# Fitting a helical minibinder to ribose-5-phosphate isomerase B

We begin with a 90-residue minibinder that lays its second and third helices against ribose-5-phosphate isomerase B, a sugar-phosphate enzyme from the Terrabacteria group.

The target: MRIHLGGDHAAYELLGELVTFLEEEGHEVVNHGPHTYDAADDYPVFVLRAAQAVATDPGSLGIVLGGSGNGEQMAANRVRGIRAALAYNEELASLAREHNDAQVLSIGARMNTVEQAKAMAKTFVETPFSHDPRHQRRIDMLTAYQEDGTLPPLPTG

The starting design: DDDDDDDAEFLAVMAEFLKTANAAQLKALAYLLRYVRFARRRIIRFKRKMRRAGGAAGNSAASRKKLRRLKKLYRRYKRTALRYMRRMMQ

Predicted complex (target, then binder):
Amino acid sequence: MRIHLGGDHAAYELLGELVTFLEEEGHEVVNHGPHTYDAADDYPVFVLRAAQAVATDPGSLGIVLGGSGNGEQMAANRVRGIRAALAYNEELASLAREHNDAQVLSIGARMNTVEQAKAMAKTFVETPFSHDPRHQRRIDMLTAYQEDGTLPPLPTG
Amino acid sequence: DDDDDDDAEFLAVMAEFLKTANAAQLKALAYLLRYVRFARRRIIRFKRKMRRAGGAAGNSAASRKKLRRLKKLYRRYKRTALRYMRRMMQ
Repeated sequence: MRIHLGGDHAAYELLGELVTFLEEEGHEVVNHGPHTYDAADDYPVFVLRAAQAVATDPGSLGIVLGGSGNGEQMAANRVRGIRAALAYNEELASLAREHNDAQVLSIGARMNTVEQAKAMAKTFVETPFSHDPRHQRRIDMLTAYQEDGTLPPLPTG
Repeated sequence: DDDDDDDAEFLAVMAEFLKTANAAQLKALAYLLRYVRFARRRIIRFKRKMRRAGGAAGNSAASRKKLRRLKKLYRRYKRTALRYMRRMMQ
């Protein structure tokens, strides 16, 4: 599977560890940077490129990395068609795929050990979307809202 | 063996599903089958690696544990596809 990675200086070492780990697991990894350590870099530079690559590469997934992962999740969610989920354990990484068809996972390098991040990454890329009609319906509501601002109707009595 | 019996059940369910599947359902099944095939290829590759190592190294406790994990993943993907097909046939 092709996997797009991006982050910032706070996750520079974790980024390198995940590239190696995912390649060893048999995936094609595209690293969108940073490729050199720069304490002053800005996560949107690399995260938006990784998320955009996922959006234009059907069947691919993405993993974005930062200090807490919050900003990276928010940045990836700016990309049209992308659903990005923040996870801090494997169950959240699994549910993000199984229930929400998230194409991008956000991981905080300061919130997780390298081994925890590897486990979340592995779980994320190995978990398919279930195609449960209930979950698909909710995703379709998000898509419709993004396309033209259509709100789902309120429940009727 | 257990794997052969599981494959026969999987194929039987798929045959019933395909009788009435619409285009969206076929696309979803194709998606889920990519995961099943990926997991099967990992098992085949690892079994070859075990065979090349040979002897006690090729059948070590660590190697057998990894093979069990790969087979568990394969069974999980088949169950996911089975659950989808059975739900759509209801």

Every structure and outcome here is computed, and none is measured in an experiment.

Much of the site lies where a target helix ends at Glu126 and runs into a loop from Thr127 to Asp132, with Arg97 close by. From the binder's second helix, Tyr31 and Tyr35 lie against that loop and hydrogen-bond to target Arg97, while Arg42 forms salt bridges with target Glu25 and Glu126. The third helix sets Leu73 and Tyr77 against target Glu126, and Tyr84 against target His131. This design is our current lead, and each mutant is built from and compared with whichever design leads at the time.

## Y35R

Our first mutant, Y35R in the second helix, is far less likely to bind, by the model. Tyr35 nestles among target Met1, Glu126, Thr127 and Pro128 and hydrogen-bonds to Arg97. The mutant cannot be placed reliably, so we can only infer the cause: the ring's packing is gone, and a positive charge may now face the target's arginine.

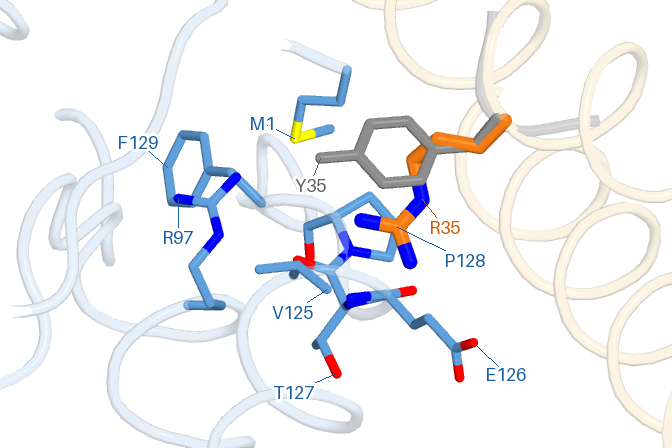
Y35R laid onto the earlier design's pose, with the old side chain gray, the new one orange, and target residues including Met1, Arg97 and Pro128 blue. Each close-up shows one of several predicted models, with close polar atoms joined by dashes; the discussion ignores those that don't recur across predictions.

## T80I/R87P

Together, T80I/R87P in the third helix are predicted to impair binding. Thr80 only grazes target Pro128, whereas Arg87 pairs with target Asp132 and rests on Pro133. No dependable arrangement emerges for the mutant. Proline removes a charge and tends to break helices, which makes it a suspect, but we cannot separate the two changes.

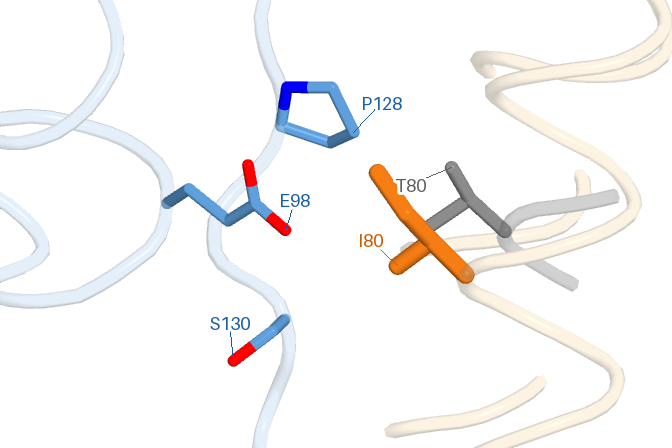
T80I beside target Glu98, Pro128 and Ser130.

## L73F

With L73F, the model makes binding far less likely. Leu73, in the third helix, sits against target Glu126, and where the phenylalanine would settle is uncertain. Both side chains are hydrophobic, so the trouble may be the size and rigidity of the ring.

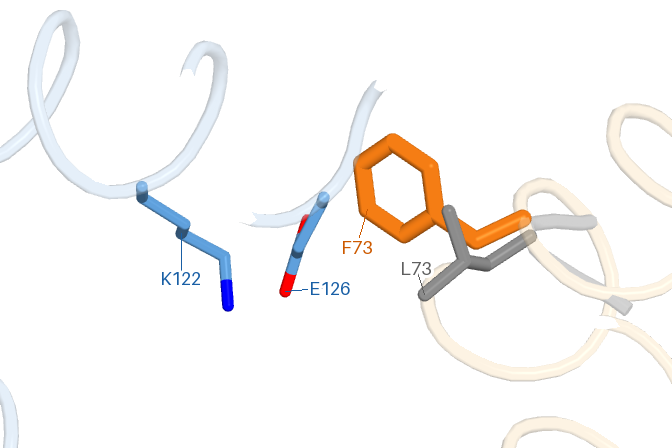
L73F laid onto the earlier design's pose, near target Lys122 and Glu126.

## M88G

Near the end of the third helix, M88G is predicted to impair binding. Met88 leans on target Pro133, and the mutant has no well-defined placement. Glycine offers no side chain for packing and loosens helices, and either effect could contribute.

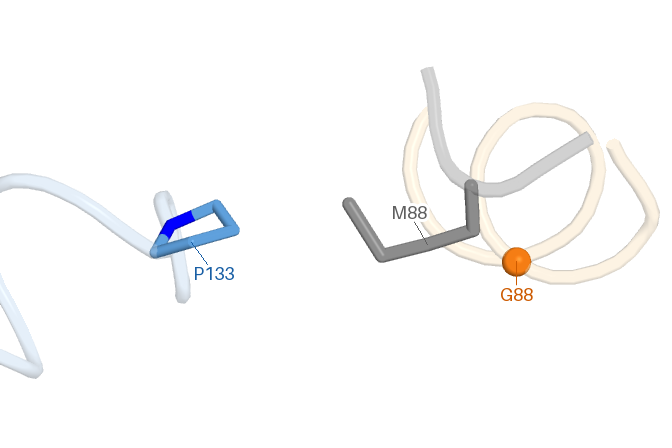
M88G next to target Pro133.

## Y35H

Back in the second helix, Y35H is predicted to impair binding severely. We have no trustworthy geometry for the mutant. Histidine is aromatic, but shorter and more polar than tyrosine, and it probably cannot both cover the patch around target Pro128 and reach Arg97.

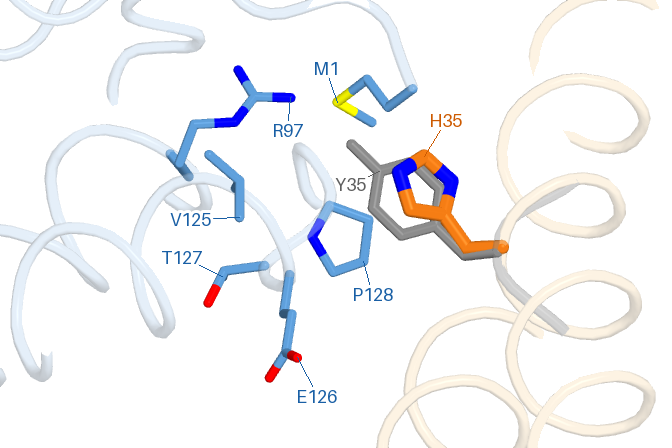
Y35H among target Met1, Arg97 and Val125 through Pro128.

## R76K/Y84F

The third-helix pair R76K/Y84F leaves predicted binding about the same. Arg76 just brushes target Thr127, and Lys76 finds no lasting partner. Phe84 rests on target His131 as Tyr84 does, which suggests that the hydroxyl is dispensable. We keep the starting design.

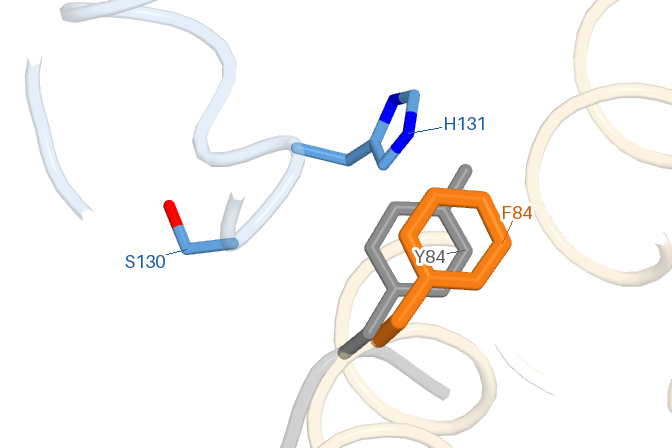
Y84F beside target Ser130 and His131.

## A28Y

By the model, the A28Y mutant is far less likely to bind. Ala28, in the second helix, tucks its methyl group against target His131. The mutant's position is unresolved, but a spot close enough for alanine to touch may well have no room for tyrosine.

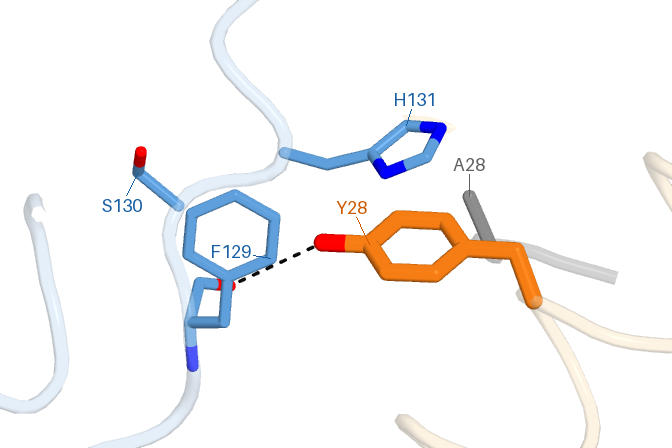
A28Y near target Phe129, Ser130 and His131.

## Y35T/F38W

Combining Y35T/F38W in the second helix is predicted to impair binding greatly. The changes replace Tyr35, with its packing and its bond to target Arg97, and enlarge the ring that meets target His27. The model settles on no convincing complex. Losing Tyr35 could be enough, given the earlier mutants, so the tryptophan's share is unknown.

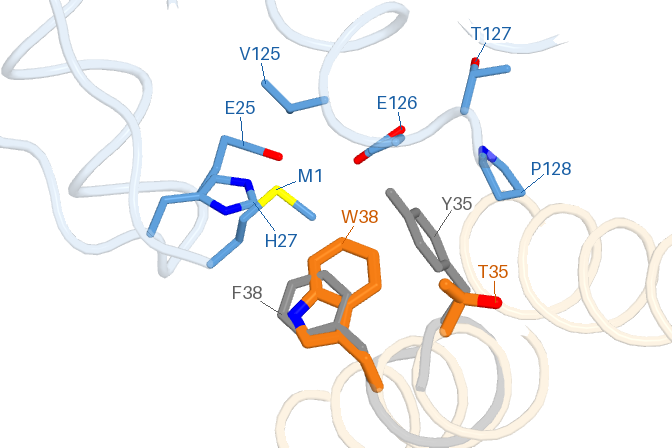
Y35T/F38W laid onto the earlier design's pose, with target residues including Met1, His27, Glu126 and Pro128.

## Y77K/Y84H

Y77K/Y84H makes binding far less likely, by the model. In the third helix, Tyr77 hydrogen-bonds to the backbone of target Glu126 and lies against that residue and Pro128, while Tyr84 meets target His131. Neither replacement can be located with confidence. More polar side chains may suit these packing spots poorly, though we cannot divide the blame.

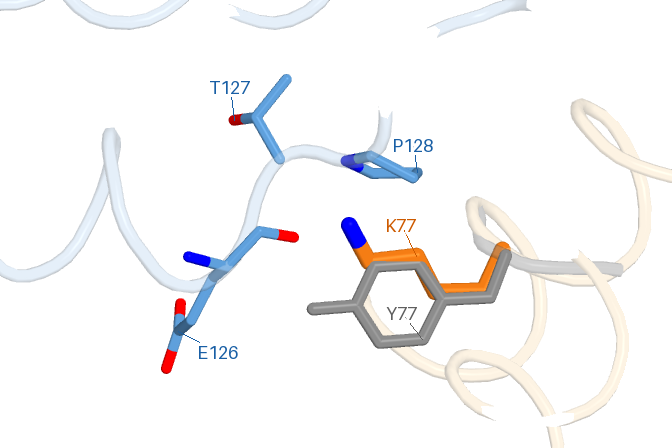
Y77K laid onto the earlier design's pose, beside target Glu126, Thr127 and Pro128.

## F38T

In the second helix, F38T is predicted to improve binding. Phe38 lies against target His27, whereas Thr38 holds no steady contact, and binder Tyr35 also loses its packing against target Thr127. The contacts do not explain the gain. Perhaps a small polar residue is easier to accommodate here than a large ring. This mutant becomes the current lead.

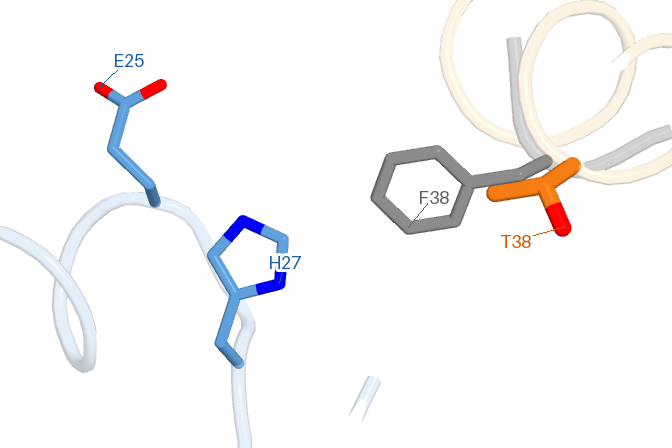
F38T near target Glu25 and His27.

## R76N

Adding R76N leaves the design about as likely to bind, by the model. The third helix gives up a glancing touch on target Thr127, and the asparagine picks up nothing stable. This design seems not to need a positive charge there. The change is not carried forward.

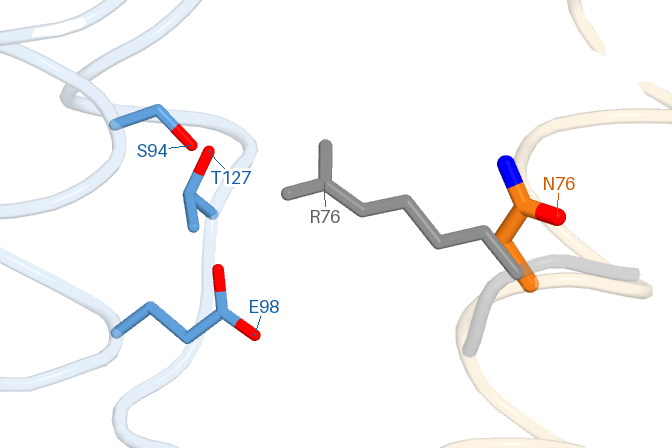
R76N with target Ser94, Glu98 and Thr127.

## R69Y

With R69Y in the third helix, the model finds binding more likely. Arg69 forms a salt bridge with target Glu126, but also presses against target Lys122, another positive residue. Tyr69 still packs against the lysine and now hydrogen-bonds to the glutamate. The likely benefit is that it engages both neighbours without the repulsion. The current lead now carries F38T/R69Y.

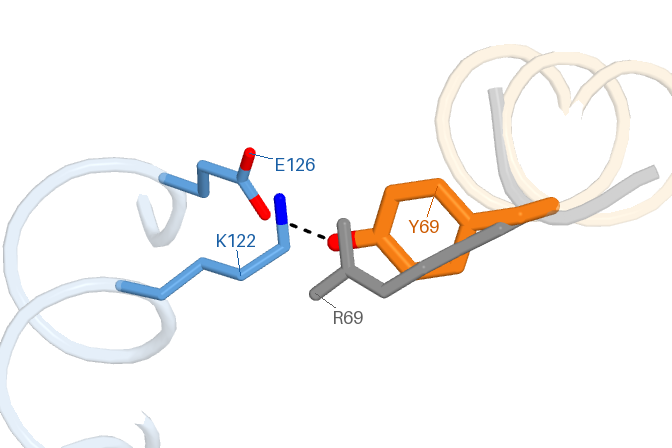
R69Y beside target Lys122 and Glu126.

## R40K

R40K has little predicted effect on binding. Neither side chain at this second-helix position holds on to the target, and the charge is preserved. Elsewhere, binder Leu73 slips off target Glu126 and binder Arg76 loses a hydrogen bond to target Thr127, at no evident cost. The current lead stands.

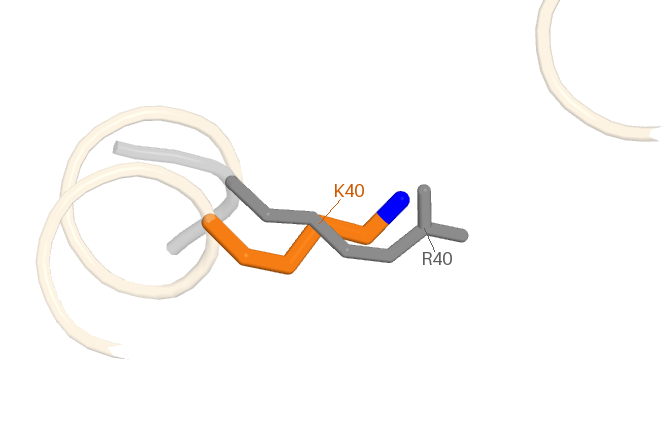
R40K, with no target residue close enough to be drawn.

## Y77H

The single change Y77H is predicted to impair binding. From the third helix, His77 keeps the hydrogen bond to the backbone of target Glu126, but not the tyrosine's packing against Glu126 and Pro128. Binder Arg76 also loses the bonds it makes in the current lead to target Ser94 and Thr127. Binder Leu32 gains target Pro128 and binder Arg42 gains a salt bridge to target Glu25, apparently without making up the difference.

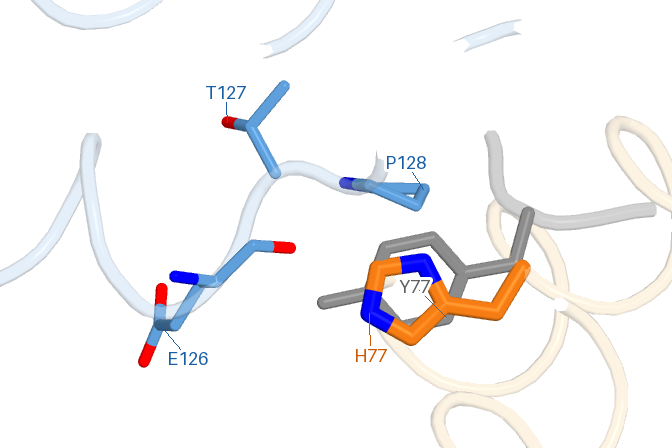
Y77H against target Glu126, Thr127 and Pro128.

## Y31W

By the model, Y31W in the second helix is about as likely to bind as the current lead. Tyr31 hydrogen-bonds to target Arg97 and the backbone of Phe129, and lies against Pro128, Phe129 and His131. Trp31 gives up those bonds, keeps target His131 and reaches Pro58 and Gly59. Binder Tyr35 also gains packing against target Glu126 and Thr127, so new contacts may offset the lost ones. We stay with Tyr31.

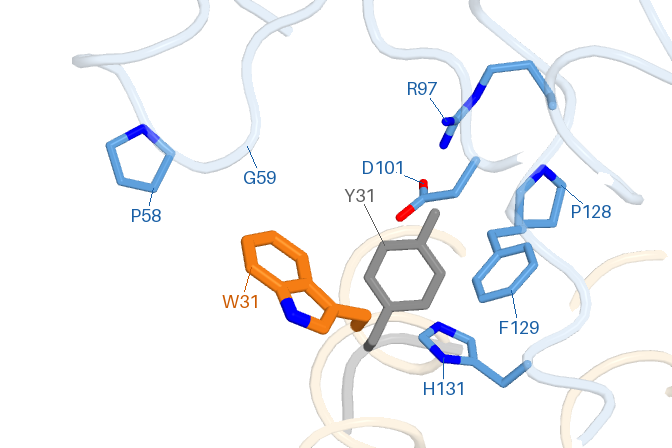
Y31W among target residues including Pro58, Gly59, Arg97 and His131.

## Y31V/R76I

Y31V/R76I, with a change in each interface helix, is predicted to impair binding sharply. Neither new side chain keeps hold of the target, so Tyr31's bonds and packing vanish, along with Arg76's bonds to target Ser94 and Thr127. The binder shifts, its Arg34 meeting target Pro58 and Gly59 while its Arg87 leaves target Asp132 and Pro133. Earlier tolerance at position 76 points toward the short valine, although neither change is tested alone.

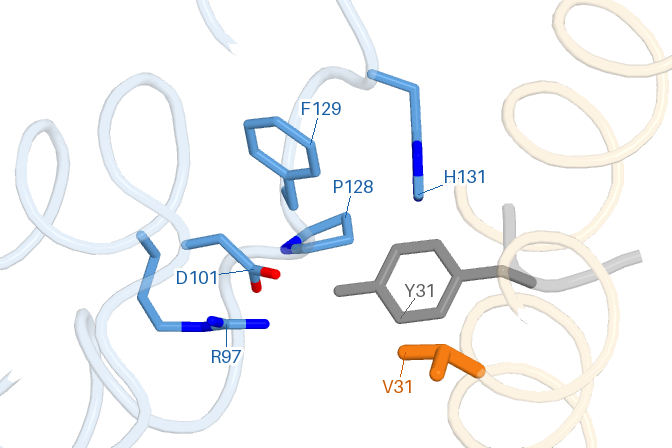
Y31V near target Arg97, Asp101, Pro128, Phe129 and His131.

## L73W/Y77H

For L73W/Y77H, both in the third helix, binding is far less likely, by the model. Trp73 touches target Thr123 as well as Glu126, and His77 again keeps only its backbone bond. Meanwhile, binder Tyr35, Tyr69 and Arg76 lose their hydrogen bonds to target Arg97, Glu126 and Thr127, respectively. The setback exceeds that of Y77H alone and echoes L73F, suggesting that a bulky ring at position 73 disturbs the surrounding fit.

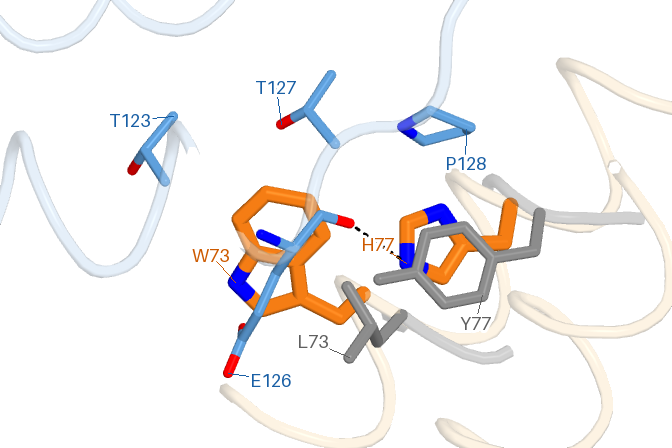
L73W/Y77H with target Thr123, Glu126, Thr127 and Pro128.

## Y31E/Y77H

Y31E/Y77H, spanning both interface helices, is predicted to improve binding. Where Tyr31 offers target Arg97 a hydrogen bond, Glu31 forms a salt bridge, and it also hydrogen-bonds to and rests on target His131. These gains seem to outweigh the lost ring and the nearby negative charge of target Asp101.

His77 retains just the bond to the backbone of target Glu126. Binder Leu32, Arg34 and Tyr35 gain packing against target Pro128, Gly59 and Glu126, respectively, while binder Arg76 loses its hydrogen bonds. Because Y77H alone sets the same lead back, the credit appears to belong to Glu31, though we never see it paired with Tyr77. Both changes are carried forward.

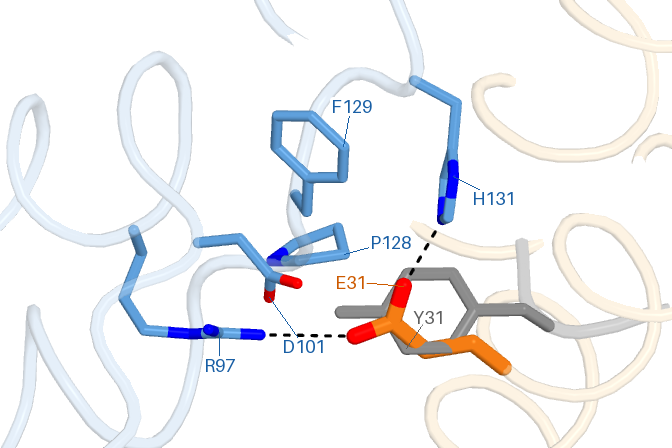
Y31E among target Arg97, Asp101, Pro128, Phe129 and His131.

## Y31E/F38T/R69Y/Y77H

The best design overall carries Y31E/F38T/R69Y/Y77H. By the model, it is far more likely to bind than the starting design, and its interface is predicted with confidence.

Its sequence: DDDDDDDAEFLAVMAEFLKTANAAQLKALAELLRYVRTARRRIIRFKRKMRRAGGAAGNSAASRKKLRYLKKLYRRHKRTALRYMRRMMQ

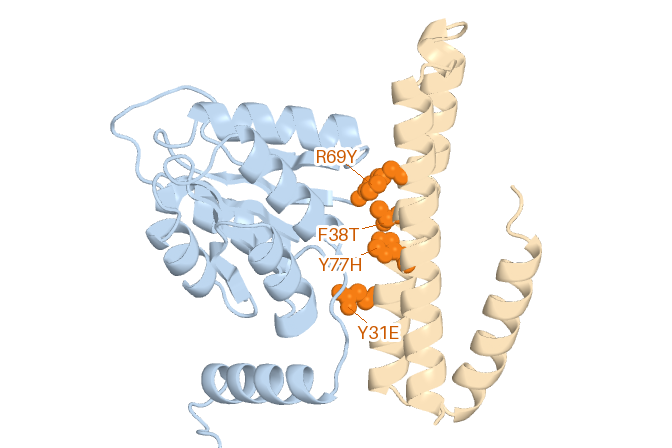
The whole final complex, with the target pale blue, the binder pale orange, and the side chains changed by Y31E/F38T/R69Y/Y77H as orange spheres.

So what does this target want from a binder? The predictions favor two helices that cover the target from Glu126 to His131 while engaging its Arg97. On the binder's second helix, they favor tyrosine at 35, which packs around target Pro128 and reaches Arg97, and a small residue such as alanine at 28. Position 31 seems to need either a large ring or, preferably in the His77 background, a glutamate to pair with target Arg97. Threonine is preferred to phenylalanine at 38, where it ends up against target Met1. Binder Arg42, never varied, complements target Glu25 and Glu126.

On the third helix, the predictions favor a neutral hydrogen-bonding tyrosine at 69, beside the opposite charges of target Lys122 and Glu126, and leucine at 73. Position 77 suits a ring that can bond to the backbone of target Glu126, with tyrosine ahead of histidine in the only direct comparison. Tyrosine or phenylalanine serves at 84, while positions 40 and 76 tolerate some variation.

The predictions argue against replacing binder Tyr35, putting bulky rings at 28 or 73, and setting a positive charge against target Lys122. They also disfavor glycine at 88 and, less certainly because each comes with a second change, proline at 87 and valine at 31.